Interviewer: The target is 3-oxoacyl-ACP reductase from Alphaproteobacteria, possibly just one domain of it.

Target sequence: MIGLTRTLAREFGPDRIRVNAIAPGWVLTERQKKLWVTPESLAAHLSRQCLPDPIEPADMAGAVLFLASAASRMMTSQTLILDGGYISS

Starting binder sequence: GSRLILVEVDNPKEKDKNGRNLSLILFKLPPPPPPPPGPEDAEEIGEELIKEVKKLDPDARVRFYLLDQ

Computed backbone of the complex, before any changes:
Amino acid sequence: MIGLTRTLAREFGPDRIRVNAIAPGWVLTERQKKLWVTPESLAAHLSRQCLPDPIEPADMAGAVLFLASAASRMMTSQTLILDGGYISS
Amino acid sequence: GSRLILVEVDNPKEKDKNGRNLSLILFKLPPPPPPPPGPEDAEEIGEELIKEVKKLDPDARVRFYLLDQ
Repeated sequence: MIGLTRTLAREFGPDRIRVNAIAPGWVLTERQKKLWVTPESLAAHLSRQCLPDPIEPADMAGAVLFLASAASRMMTSQTLILDGGYISS
Repeated sequence: GSRLILVEVDNPKEKDKNGRNLSLILFKLPPPPPPPPGPEDAEEIGEELIKEVKKLDPDARVRFYLLDQ
């Protein structure tokens, strides 16, 4: 079945409204830092990322602006993965 | 908890002569490994994202909505 991103892109395409998705990895929030993140749980997750830093909400902003800009004008129905190179296997 | 955030961007500086630059971006938060994201985490991500987008482009008109099941 066609996913939500693809369905919306098809619905809104005739109006020149583009619809794309971002699939982030683990986005570390301030709430998570306060409530239950430990050095051990963070290190375990980061050991599976190619990039050594946790992903934060700010790391998404550039991708949002790219997808909203003319630089991506022919991109619709696509998913950008922003997970620091997370390897689950 | 909410795992889907819809972000709407309308950037007037990016509009062409006869078009619009409205864009919809779905954030598909992953299923948890521990710890799982909750509705408060999705709200924080949306709020911080909007703030950072406006730092990079103050003219962007950006809103977000939590799409909860």

How does this 69-residue minibinder sit?

Designer: Its second strand pairs with a target strand, with binder L24, L26 and K28 making backbone hydrogen bonds to target R18, N20 and I22. Its helix runs from target T29 and R31 to a largely hydrophobic patch around target M60, A61, V64 and L65. All structures and binding outcomes here are computed, and none has been checked by experiment.

Interviewer: What happens with I45T, E48S and V53M in the binder's helix?

Designer: Computed binding goes down. In the parent, I45 touches target V27 and T29, E48 meets target P57, and V53 rests on target A61, V64 and L65. The variant has no reliable placement, so lost packing is only a possible cause.

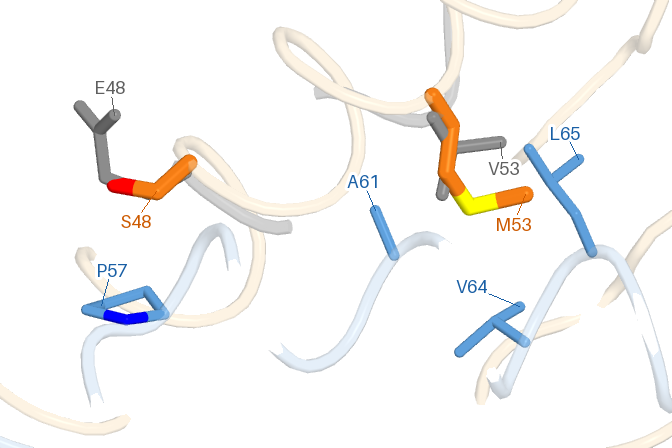
V53M and E48S near target P57, A61, V64 and L65, with old side chains gray, new ones orange and target residues blue. Each close-up shows one of several predicted models, with close polar atoms joined by dashes; the text counts only contacts that most of the models share.

Interviewer: And L4Y, N21P, I25A and E52W?

Designer: This is a poorer predicted binder, with no dependable pose. Alanine would fill less of the space I25 occupies against target I22, V64 and L67, and proline cannot donate N21's hydrogen bond to the target A68 backbone.

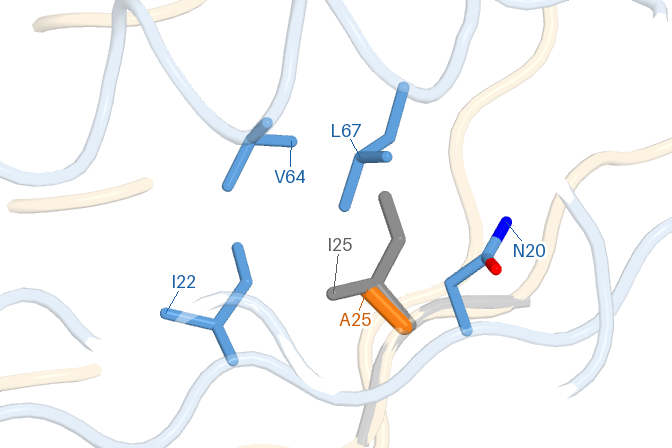
I25A beside target N20, I22, V64 and L67.

Interviewer: What about S23N, F27M and I45V?

Designer: Predicted affinity stays about level, so the parent remains. N23 hydrogen-bonds to target R18 instead of the L67 backbone. M27 keeps target I22 and M60 while trading V64 for P24, and V45 shifts to target P57. These exchanges may balance out.

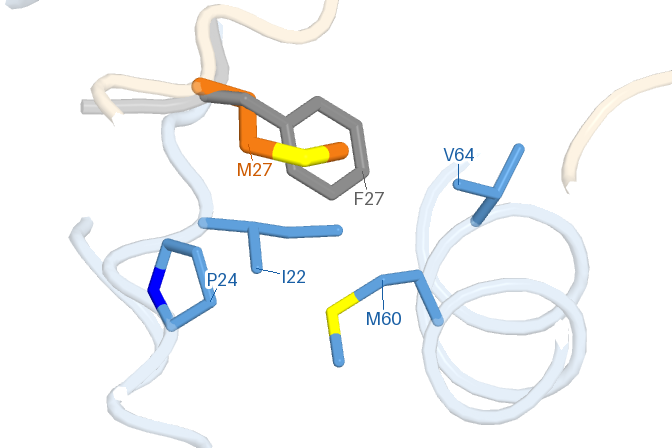
F27M among target I22, P24, M60 and V64.

Interviewer: How do E14N, L24M and L49F fare?

Designer: They are predicted to diminish binding. The parent's L24 nestles against target F12, I17 and V19, and its L49 against target M60, A61 and V64. Different shapes may fit these sites badly, but the model cannot settle on a complex.

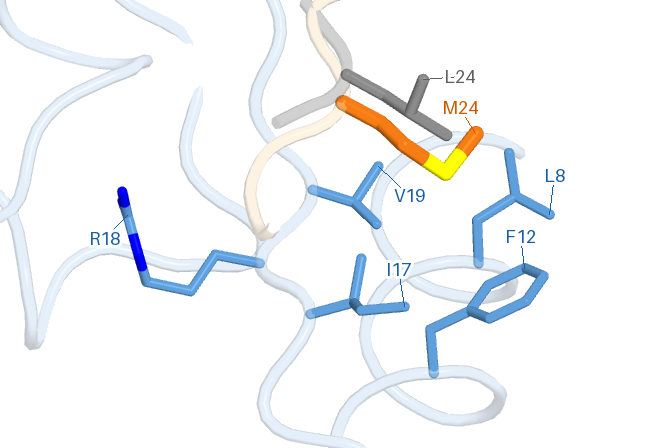
L24M with target L8, F12, I17, R18 and V19.

Interviewer: Suppose the replacements are L26H, F27L, E40A and L49Q.

Designer: By the model, that variant is less likely to bind, and its position is uncertain. Binder L26 normally lies against target L4, T5 and A21. Histidine there and glutamine at 49 bring polar groups to mostly nonpolar surfaces, a plausible cost.

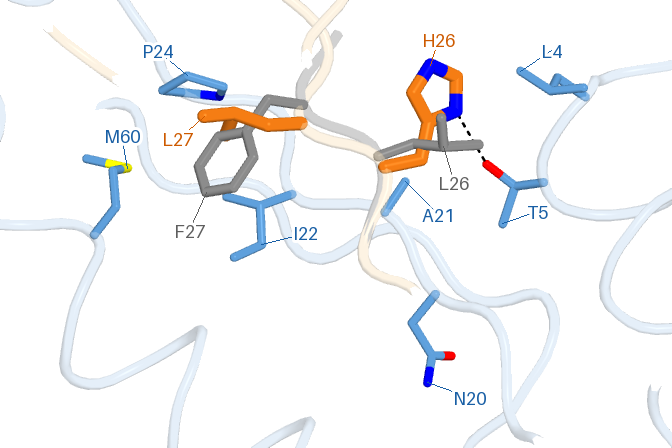
L26H and F27L near target L4, T5, N20, A21, I22, P24 and M60.

Interviewer: What do S23Q, L26K, V53S and L56F do?

Designer: Predicted affinity decreases. No trustworthy pose emerges, though lysine would put a charge in L26's greasy site, and serine would offer target V64 and L65 less to pack against than valine does.

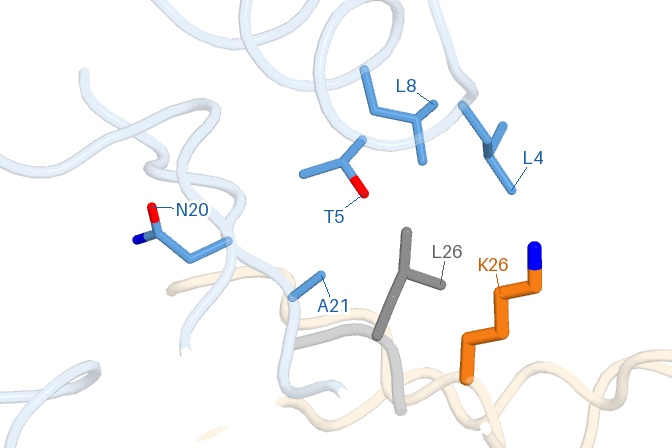
L26K, with the variant overlaid on the earlier pose, near target L4, T5, L8, N20 and A21.

Interviewer: And N21F, F27D and E44Q?

Designer: Computed binding falls, leaving the starting design as the parent. Aspartate would place a charge where F27 covers target I22, M60 and V64. Glutamine might preserve E44's hydrogen bonds to the backbone of target E30 and R31, but the placement is too doubtful to tell.

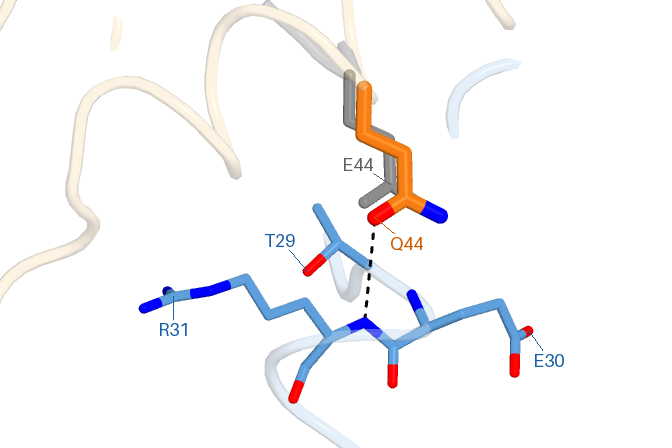
E44Q beside target T29, E30 and R31.

Interviewer: What about P35Q alone, in the proline-rich loop?

Designer: Predicted affinity increases greatly, and this becomes the parent. P35 rests on target W36, whereas Q35 only grazes target Q32. Binder P39 and E44 now pack against target R31, and the hydrogen bond to target T29 passes from D41 to E44. Removing a rigid proline may let the loop and helix settle differently, since glutamine's own contact explains little.

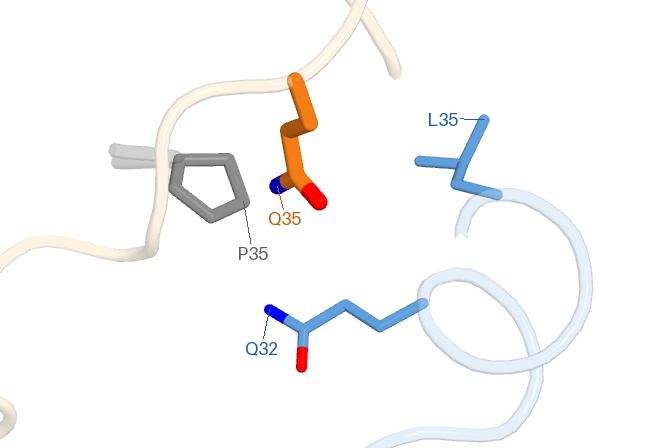
P35Q near target Q32 and L35, with the old binder overlaid on the new pose.

Interviewer: From there, what do R20N, P34G and I45V bring?

Designer: A better predicted binder, so all three are kept. Loop residue N20 hydrogen-bonds to the backbone of target D15, where arginine had no stable contact. V45 leaves target V27 and T29 for P57, while position 34 stays free of lasting contacts. I45V also appears in the earlier neutral variant, and its own contribution is unclear.

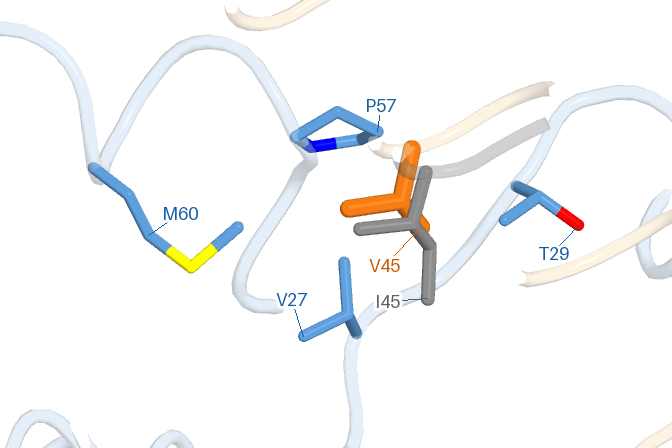
I45V with target V27, T29, P57 and M60.

Interviewer: How about S23A, L26I, E44M and V53I?

Designer: Computed binding hardly moves, and the parent stays. A23, I26 and I53 keep their predecessors' contacts, suggesting that similar aliphatic shapes are tolerated at 26 and 53. M44 packs against target T29 and R31 but gives up glutamate's hydrogen bonds.

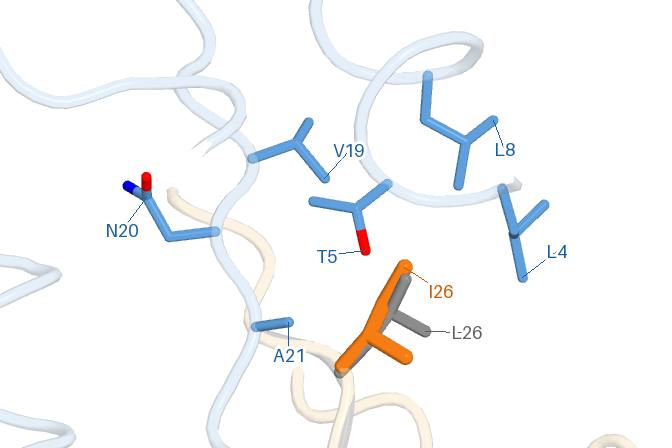
L26I among target L4, T5, L8, V19, N20 and A21.

Interviewer: And I25K, L56F and D57G?

Designer: Computed binding goes down sharply, with no credible pose. Lysine would bury a charge where I25 meets target I22 and L67. Binder L56 and D57 both touch target L65, so that end of the helix may suffer too.

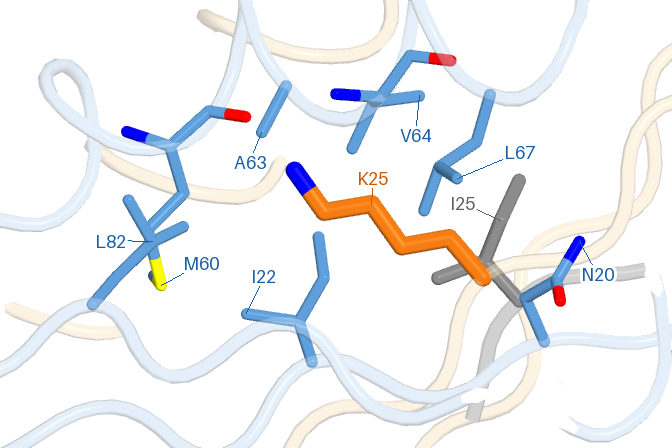
I25K, with the variant overlaid on the earlier pose, near target N20, I22, M60, A63, V64, L67 and L82.

Interviewer: What follows from L26K, F27L and L49W?

Designer: The variant is much less likely to bind, by the model, which cannot place it reliably. Lysine again enters L26's nonpolar site, and tryptophan may crowd target M60, A61 and V64. F27L's share cannot be separated from theirs.

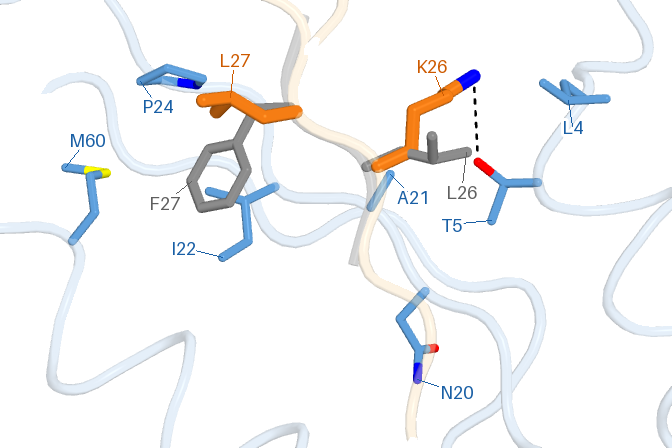
L26K and F27L beside target L4, T5, N20, A21, I22, P24 and M60.

Interviewer: What about V7T, P33E and L56M?

Designer: Predicted affinity decreases steeply. T7 loses a faint contact with target V64, and M56 keeps target A61 and L65. E33 hydrogen-bonds to target H45 but gives up proline's packing on target W26 and H45. That loss may matter, although the contacts hardly explain so large a drop.

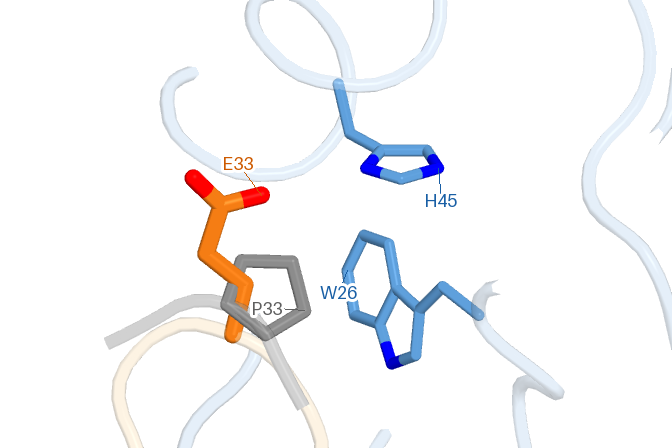
P33E near target W26 and H45.

Interviewer: And L22Y, I25V, F27I and L49V?

Designer: Together they are predicted to boost binding, making this the parent. V25 touches target I22, V64 and L67, while I27 keeps target I22 and M60 and exchanges V64 for P24. V49 retains only target M60, and Y22 merely brushes target I17 and R18. Compact, beta-branched residues suit strands and may seat this one better, though no replacement is isolated.

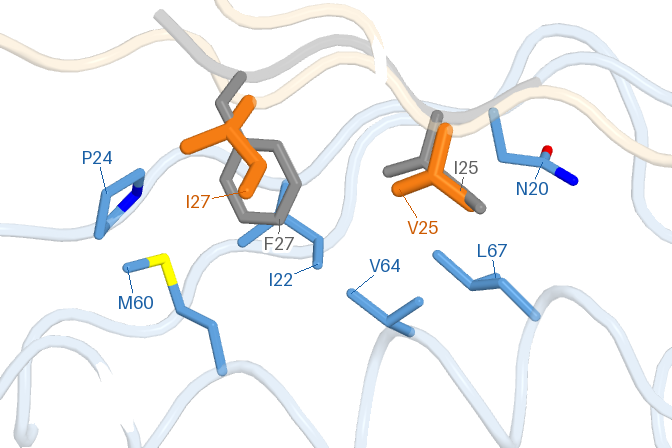
I25V and F27I against target N20, I22, P24, M60, V64 and L67.

Interviewer: How do S23Y, Q35W and E48Y compare?

Designer: They give a poorer predicted binder. Y23 reaches target R18, A68 and S69, which serine at most skims, while W35 and Y48 keep target W36 and P57. However, binder N20 and E44 lose hydrogen bonds to the backbone of target D15 and R31, respectively, perhaps outweighing the added packing.

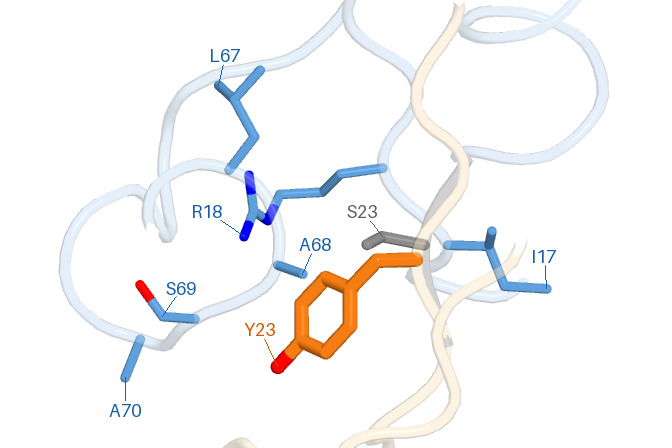
S23Y with target I17, R18, L67, A68, S69 and A70.

Interviewer: What about L26F, L29R, P33E and D41N?

Designer: Computed binding drops a long way. F26 keeps the strand pairing but swaps target L4 for L8 and V19. R29 loses leucine's contact with target V27, E33 leaves target W26, and N41 lacks aspartate's hydrogen bonds to target T29 and Q32. Any of these could contribute.

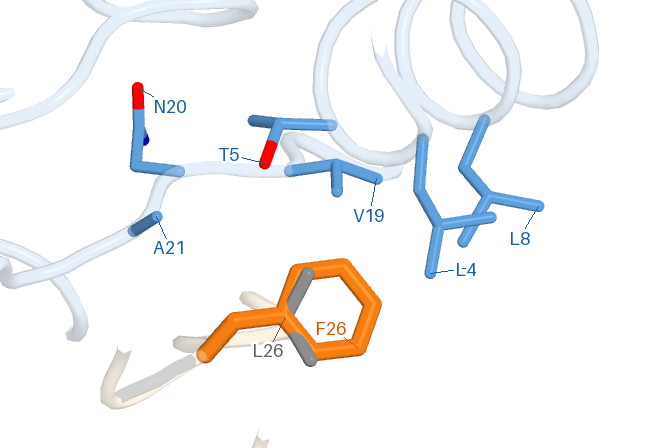
L26F among target L4, T5, L8, V19, N20 and A21.

Interviewer: Which design comes out best overall?

Designer: The one carrying R20N, L22Y, I25V, F27I, P34G, P35Q, I45V and L49V. It is a far better predicted binder than the start, with a confidently modeled interface.

Final sequence: GSRLILVEVDNPKEKDKNGNNYSLVLIKLPPPPGQPPGPEDAEEVGEEVIKEVKKLDPDARVRFYLLDQ

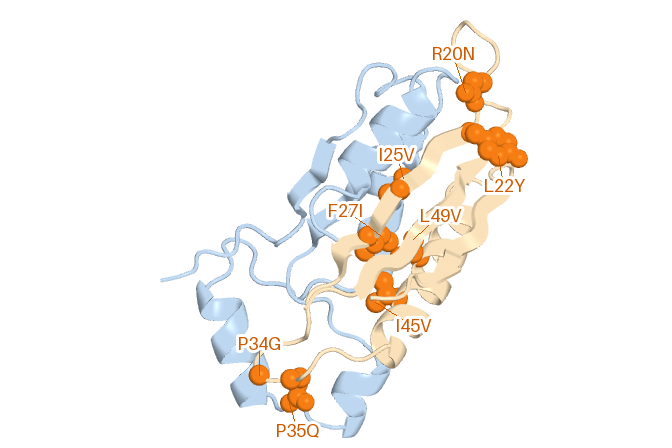
The whole final complex, with the target pale blue, the binder pale orange and side chains that differ from the start as orange spheres.

Interviewer: So what does this target want from a binder?

Designer: The predictions favor a strand paired with target R18, N20 and I22, with aliphatic side chains on both faces. Binder L24 and leucine or isoleucine at 26 cover target F12, V19, L4 and A21, while V25 and I27 cover target I22, P24, M60, V64 and L67. On the helix, they favor modest hydrophobic residues at 45, 49, 53 and 56 along target P57 to L65. Binder D41 and E44 supply hydrogen bonds around target T29 to Q32, although E44 appears replaceable.

In the loops, the predictions favor N20 reaching the target backbone, P33 against target W26, and glutamine over proline at 35, the only replacement whose effect is isolated. They disfavor variants with charges at binder positions 25 to 27, aromatics at 49, or glutamate at 33, though each of those comes with other replacements.